Researcher: The site on this Nitrosomonadales transporter mixes greasy side chains with charged ones, and burying a charge costs energy unless a partner replaces the lost water. How can a minibinder cover such a surface?

The target is: MGDIKKTASLPSLEGITLEVIVTRLSESMGWEAMAAVVPVRCFTHDPSIKSSLKFLRRTPWARKKVEQLYLQQAQGSVESDFSYRDRH

The starting binder is: EEEEEEEGDSDDDLIFKIEALAGEAMETAEDKSPAEMEKMAERIVKKFSKKKDKKTVRKIRKELYKAAEAGEKDEFKKVAKKIMKELNKN

Structure prediction before any mutation:
Amino acid sequence: MGDIKKTASLPSLEGITLEVIVTRLSESMGWEAMAAVVPVRCFTHDPSIKSSLKFLRRTPWARKKVEQLYLQQAQGSVESDFSYRDRH
Amino acid sequence: EEEEEEEGDSDDDLIFKIEALAGEAMETAEDKSPAEMEKMAERIVKKFSKKKDKKTVRKIRKELYKAAEAGEKDEFKKVAKKIMKELNKN
Repeated sequence: MGDIKKTASLPSLEGITLEVIVTRLSESMGWEAMAAVVPVRCFTHDPSIKSSLKFLRRTPWARKKVEQLYLQQAQGSVESDFSYRDRH
Repeated sequence: EEEEEEEGDSDDDLIFKIEALAGEAMETAEDKSPAEMEKMAERIVKKFSKKKDKKTVRKIRKELYKAAEAGEKDEFKKVAKKIMKELNKN
């Protein structure tokens, strides 16, 4: 009984590091598309995971926008499938 | 003895810090009081002055402080955007 884990805990950013977020976004949409949504120099000037993490960890407003972008990408993909299937 | 202003370890670090502050101004001005906007302006101008010539800095400082003092959020964000554009000219 004490070993039961809540699998329904928050699916948002819980347990996901900033490094994973930036890695997944750069692979899924690319640095140019990321820069179009979050216009920061680290996405346009020699973009890399390392330089992005350096900036985003020091820059709460930018990190928040990147995290929101990641959630929108994940929710948009999942939500469109779920919404259409659950539509009655 | 050399004076260390903590202006950053490199020119790139200074540019990143200015971008971080200016972007914060753009993204959060709607949630700030005039006093908070003045503090943001002070932080931005302090670092920007180490990167740009005196004439550019004086113009930006005047515009930014004027907008902050008046609580003109749209103008404050516009000036912060100008700062980011100035950084990208280099």

Modeller: Every structure here, and every gain or loss in binding, is computed rather than measured. The starting binder has no reliable docked position. Each candidate is compared with the reference, the best design so far.

Researcher: Is the binder mutation Glu19Gln expected to increase affinity?

Modeller: Yes, an increase is expected. The binder now settles into place, with Gln19 in its first helix lying against target Val40 and hydrogen bonding to the backbone of Pro39 and Arg41. An amide can donate hydrogen bonds that a carboxylate cannot, which probably suits this loop. This becomes the reference.

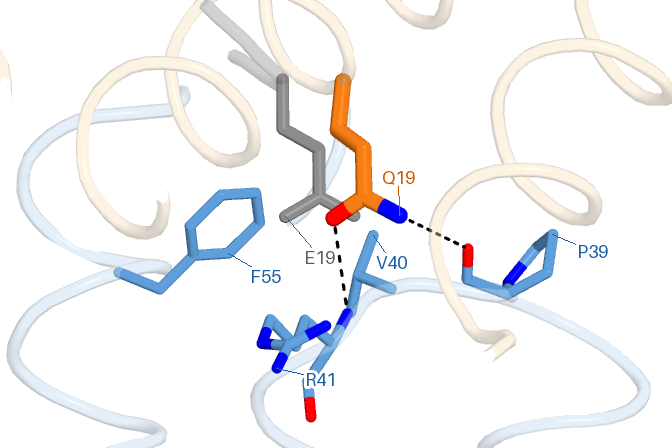
Glu19Gln beside target Pro39, Val40 and Arg41, with the old side chain gray, the new one orange and target residues blue. These views use one predicted model apiece and draw its polar contacts as dashes; only those that persist from model to model count as bonds in the text.

Researcher: Is Phe16Tyr with Met84Gln harmful or helpful?

Modeller: Harmful, by prediction, and the docking becomes uncertain. Phe16 rests on target Phe55 and Arg58, and Met84, in the fourth helix, on Pro39 and Trp61. Both replacements add polarity at greasy contacts, so either could be responsible.

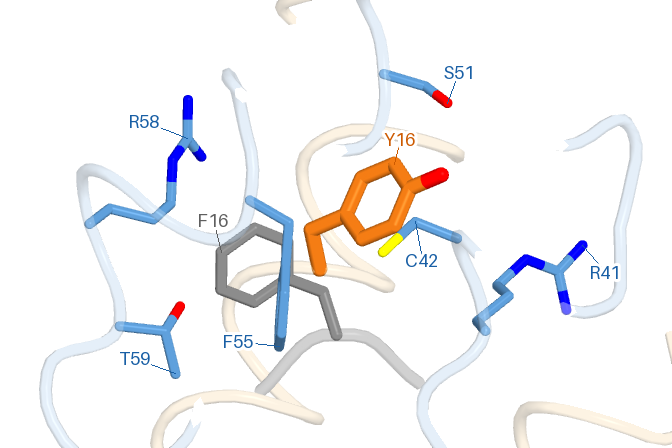
Phe16Tyr near target Phe55 and Arg58.

Researcher: With Phe16Met and Gln19Asn, does the binder become less sticky?

Modeller: Yes, far less sticky in the model, with no dependable placement. Asparagine may be too short to reach the target backbone, but the ring against Phe55 disappears too.

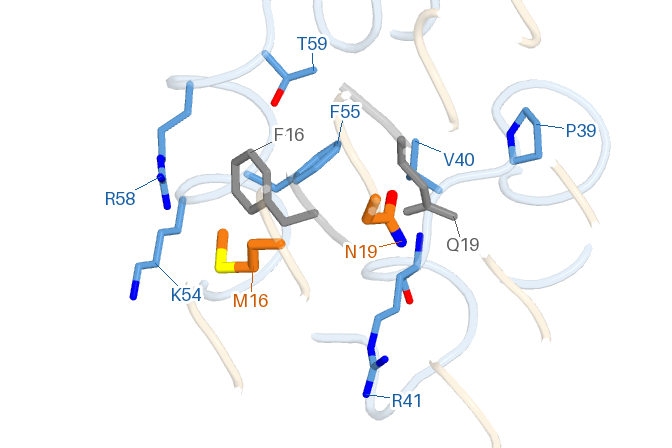
Gln19Asn and Phe16Met near target Pro39, Arg41 and Phe55.

Researcher: What is your verdict on Phe16Asp with Lys39Arg?

Modeller: A predicted help, and both carry forward. Asp16 still touches target Phe55 but leaves Arg58. Binder Ala20 gains contact with Phe55, while Leu87 loses a backbone hydrogen bond to Arg41. Binder residue 39 makes no lasting contact either way. An acid may suit the positive surroundings, though neither mutation is isolated.

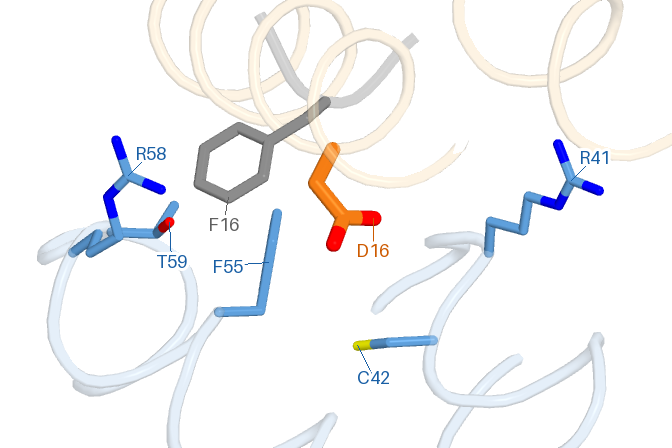
Phe16Asp among target Arg41, Phe55 and Arg58.

Researcher: Would Asn88His with Asn90Tyr be worth keeping?

Modeller: No, predicted binding declines. Asn88 hydrogen bonds to the target backbone at Pro39 and Arg41, whereas histidine merely leans on Pro39. The binder's last residue keeps its backbone bond to Arg41, so losing the amide at 88 is the likelier cause.

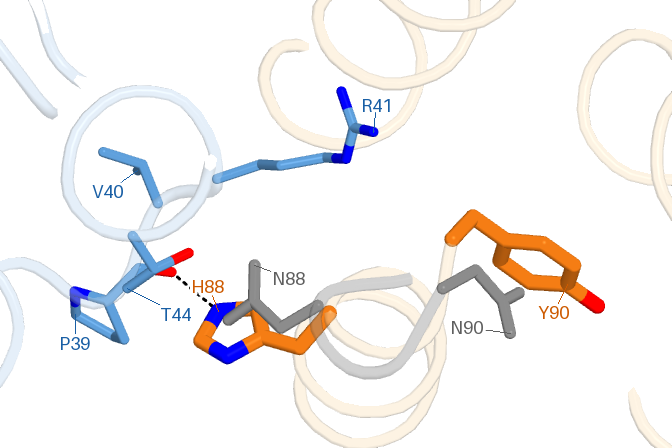
Asn88His and Asn90Tyr near target Pro39 and Arg41.

Researcher: Does binding rise after Glu27Phe and Lys81Phe?

Modeller: Yes, computed binding rises, giving a new reference. Phe27 keeps contact with target Trp61 and Lys65 but gives up the salt bridge to Lys65. Phe81 covers Pro39, where lysine made no steady contact, and aromatic rings often pair well with proline. Binder Asp16 also gains a salt bridge to Arg41, Asp12 packs against that arginine, and Gln19 gains bonding to the Pro39 backbone, while Asn88 loses its bond to Arg41.

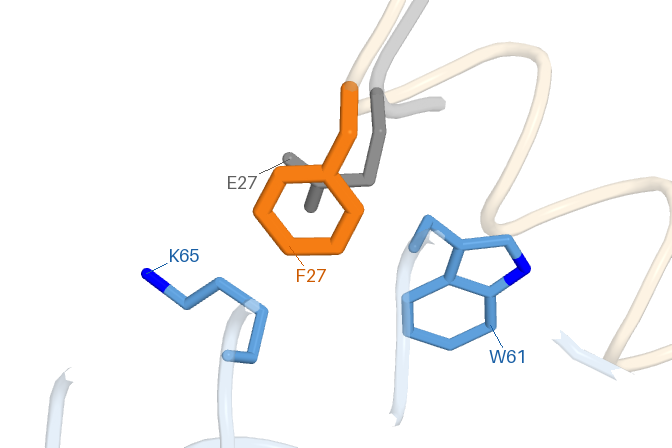
Glu27Phe beside target Trp61 and Lys65.

Researcher: Should Asp12Gly with Asp13Glu increase affinity?

Modeller: No real change is expected, so the reference stays. Gly12 trades packing and a salt bridge with target Arg41 for a backbone hydrogen bond. Glu13 reaches Lys54 and forms a salt bridge that Asp13 lacked.

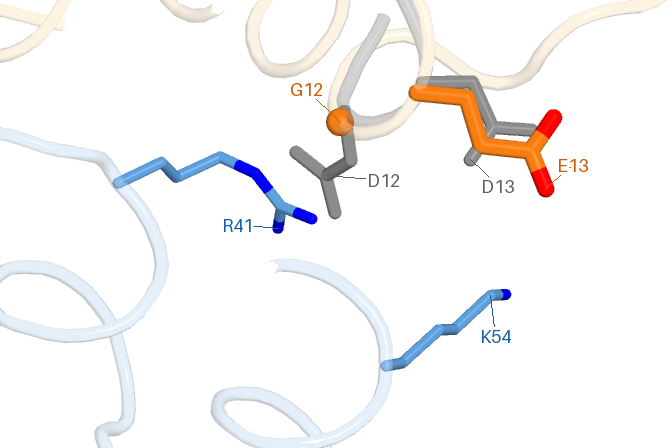
Asp12Gly and Asp13Glu with target Arg41 and Lys54.

Researcher: Does Asp16Arg harm or help the complex?

Modeller: It is predicted to do great harm. Arginine still touches target Phe55, but loses the salt bridge to Arg41 and brings positive charge close to Lys54 and Arg58. Repulsion plausibly outweighs the new backbone bonds from binder Leu87 and Asn90 to Arg41.

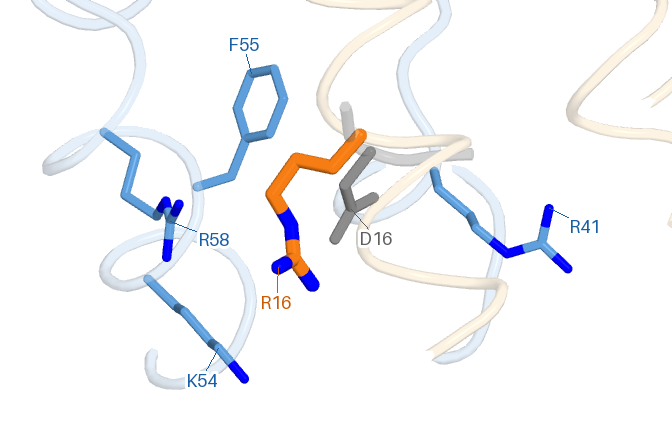
Asp16Arg among target Arg41, Lys54, Phe55 and Arg58.

Researcher: Is the binder less sticky with Ile15Val and Ala20Leu?

Modeller: Yes, much less in the prediction, and it finds no clear seat. Ile15 lies against target Arg41, while Ala20 touches Phe55 and bonds through its backbone to Trp61. Valine may cover too little, or leucine may crowd a close approach.

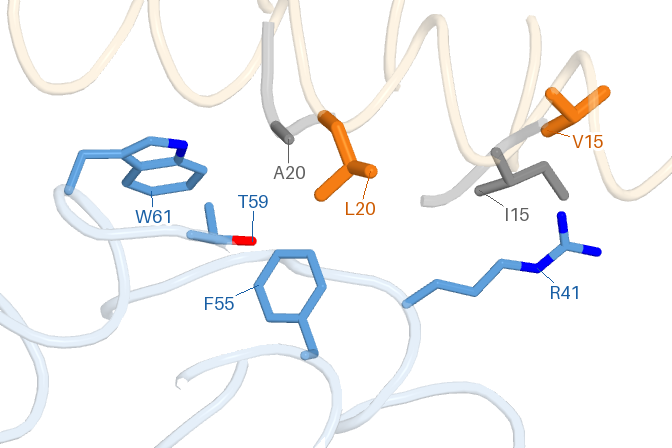
Ala20Leu and Ile15Val near target Arg41, Phe55 and Trp61.

Researcher: Are Gln19His and Glu24Pro a help, a hindrance or neither?

Modeller: A severe hindrance in the model, with no trustworthy docking. Glu24 only grazes target Trp61, but proline could distort the first helix, and the amide that grips the target loop is gone as well.

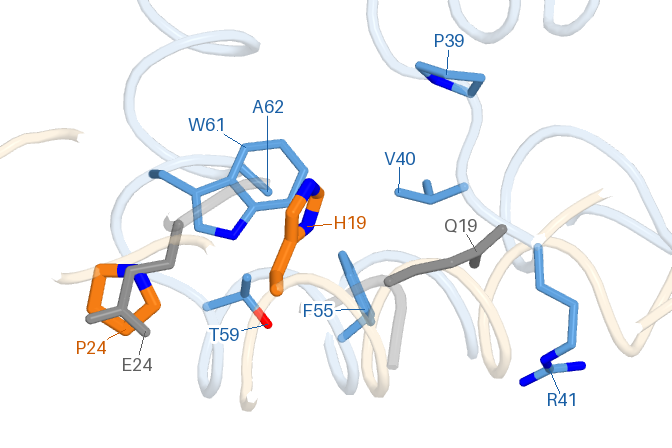
Gln19His and Glu24Pro laid onto the earlier design's pose, near target Pro39, Arg41 and Trp61.

Researcher: Would Gln19His alone be worth adopting?

Modeller: No, modelled binding declines. Histidine packs against target Val40, Arg41 and Phe55 and keeps the bond to the Arg41 backbone, but loses the one to Pro39. Extra packing apparently cannot replace it. The drop is smaller than before, suggesting that the proline added damage.

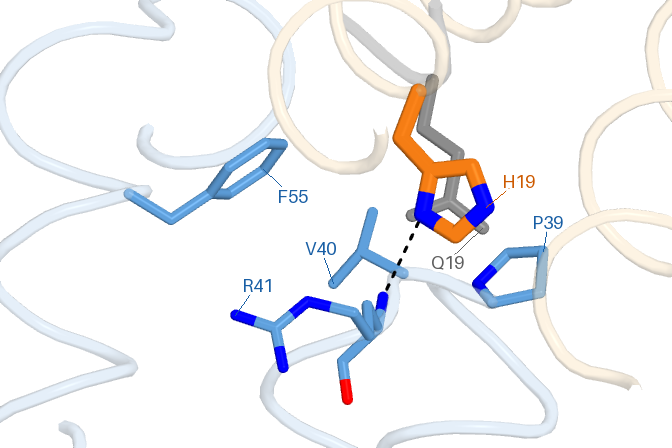
Gln19His beside target Pro39, Val40, Arg41 and Phe55.

Researcher: Does binding rise with Ile15Tyr and Ala20Tyr?

Modeller: No, it is predicted to fall sharply. Tyr15 still meets target Arg41, and Tyr20 contacts Thr59 and Pro60 instead of Phe55. Despite new contacts elsewhere, binder Asp12 and Asp16 both lose their salt bridges to Arg41. The added bulk probably shifts the helix.

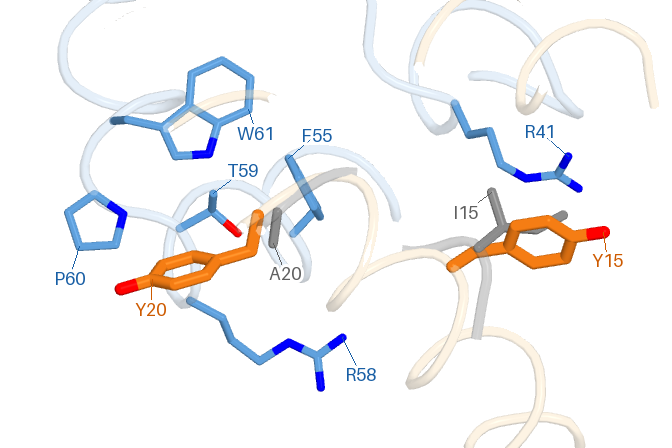
Ala20Tyr and Ile15Tyr near target Arg41, Phe55, Thr59 and Pro60.

Researcher: Is higher affinity expected from Asp11Asn, Phe27Glu, Glu38Met and Asp74Ala?

Modeller: Yes, an increase is expected, and all four enter the reference. Glu27 restores the salt bridge to target Lys65 while still packing against it and Trp61. The other three make no lasting target contact, and binder Asn88 loses a backbone bond to His45. The credit cannot be divided, but the earlier gain evidently need not depend on keeping Phe27.

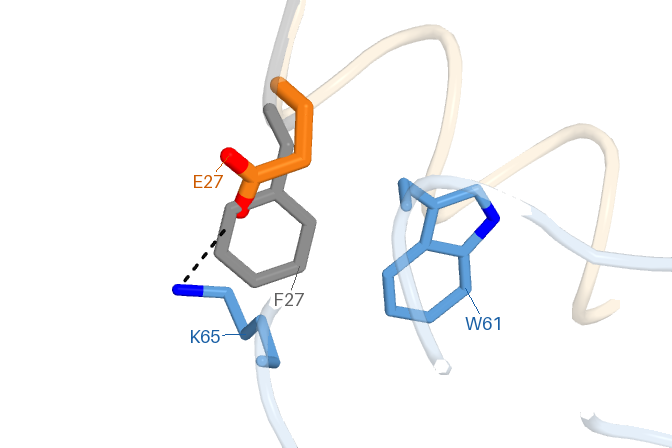
Phe27Glu beside target Trp61 and Lys65.

Researcher: Are Glu5Tyr, Asp12Trp, Asp16Tyr and Gly23Phe harmful or helpful together?

Modeller: Very harmful, by prediction, leaving no settled complex. Both acids that pair with target Arg41 vanish, and a ring replaces a glycine that just brushes Trp61. Glu5 has no steady contact to lose. Lost charge pairing and crowding could both contribute.

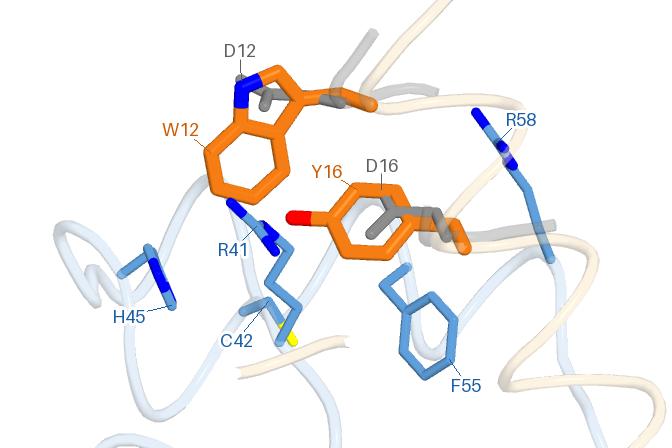
Asp16Tyr and Asp12Trp near target Arg41 and Phe55.

Researcher: Do Asp12Tyr, Glu27Val, Phe81Asp and Asn88Asp make it less sticky?

Modeller: Yes, far less sticky as computed, and its placement is unreliable. The acids pairing with target Arg41 from position 12 and with Lys65 go, as does the ring on Pro39. Asn88 bonds to Thr44 and the Pro39 backbone, and aspartate cannot donate as it does. No single culprit can be named.

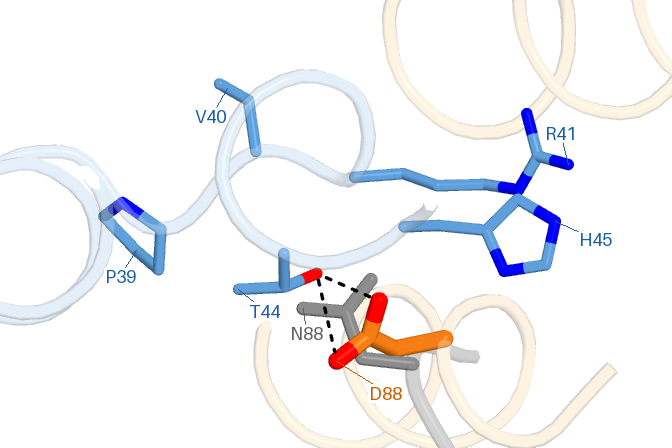
Asn88Asp near target Pro39 and Thr44.

Researcher: How do you judge Asp12Gly with Leu64Ile?

Modeller: Neither a help nor a hindrance, the prediction says, so they are left out. Gly12 again swaps the salt bridge to target Arg41 for a backbone bond, and position 64, in the third helix, makes no steady contact. With no new bridge to Lys54 this time, Asp12 looks dispensable.

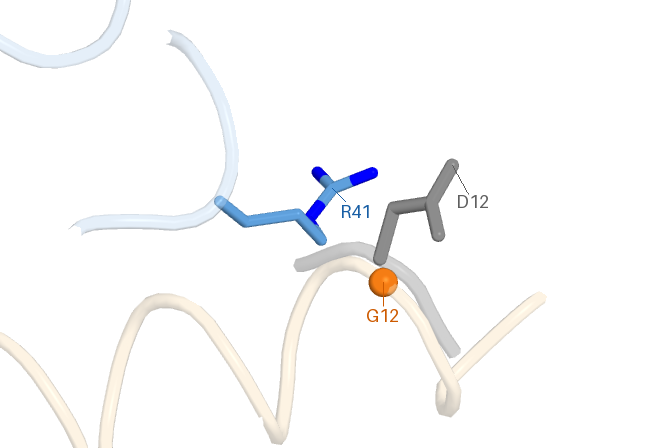
Asp12Gly beside target Arg41.

Researcher: Would Glu30Asp with Asn90Gln be worth keeping?

Modeller: Not especially; predicted binding barely changes. Loop residue 30 stays out of steady contact. Gln90 gains a hydrogen bond to target His45, but a bond from a chain end may be too mobile to matter.

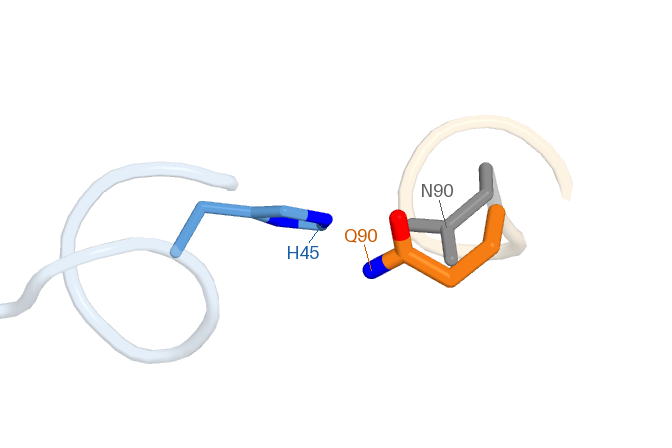
Asn90Gln beside target His45.

Researcher: Which design comes out best overall?

Modeller: The one carrying Asp11Asn, Phe16Asp, Glu19Gln, Glu38Met, Lys39Arg, Asp74Ala and Lys81Phe. It is predicted to bind far better than the start, with a confidently modelled interface.

Its sequence is: EEEEEEEGDSNDDLIDKIQALAGEAMETAEDKSPAEMMRMAERIVKKFSKKKDKKTVRKIRKELYKAAEAGEKAEFKKVAFKIMKELNKN

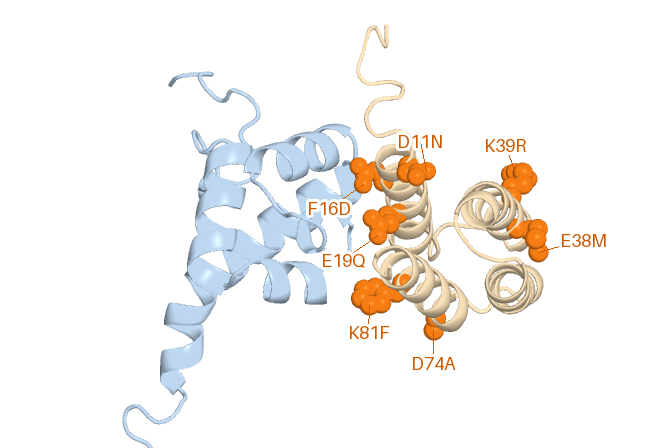
The final complex, with the target pale blue, the binder pale orange and side chains that differ from the start as orange spheres.

Researcher: What does this target want from a binder?

Modeller: The predictions favor an interface built from the first and fourth helices. In the first, they favor glutamine at 19 to bond to the target's loop backbone, an acid at 16 for Arg41, and glutamate at 27 against Trp61 and Lys65. Ile15 and a small Ala20 seem worth preserving, although they only change together, while position 12 accepts aspartate or glycine. In the fourth helix, Phe81, Met84 and Lys85 cover target Pro39, Met84 also meets Trp61, and the amide of Asn88 bonds to the Pro39 backbone and Thr44.

They argue most directly against positive charge at 16 and glutamate or histidine at 19. Combined mutations also caution against bulk at 20, proline within the first helix, polar replacements at 81 or 84, and losing the amide at 88.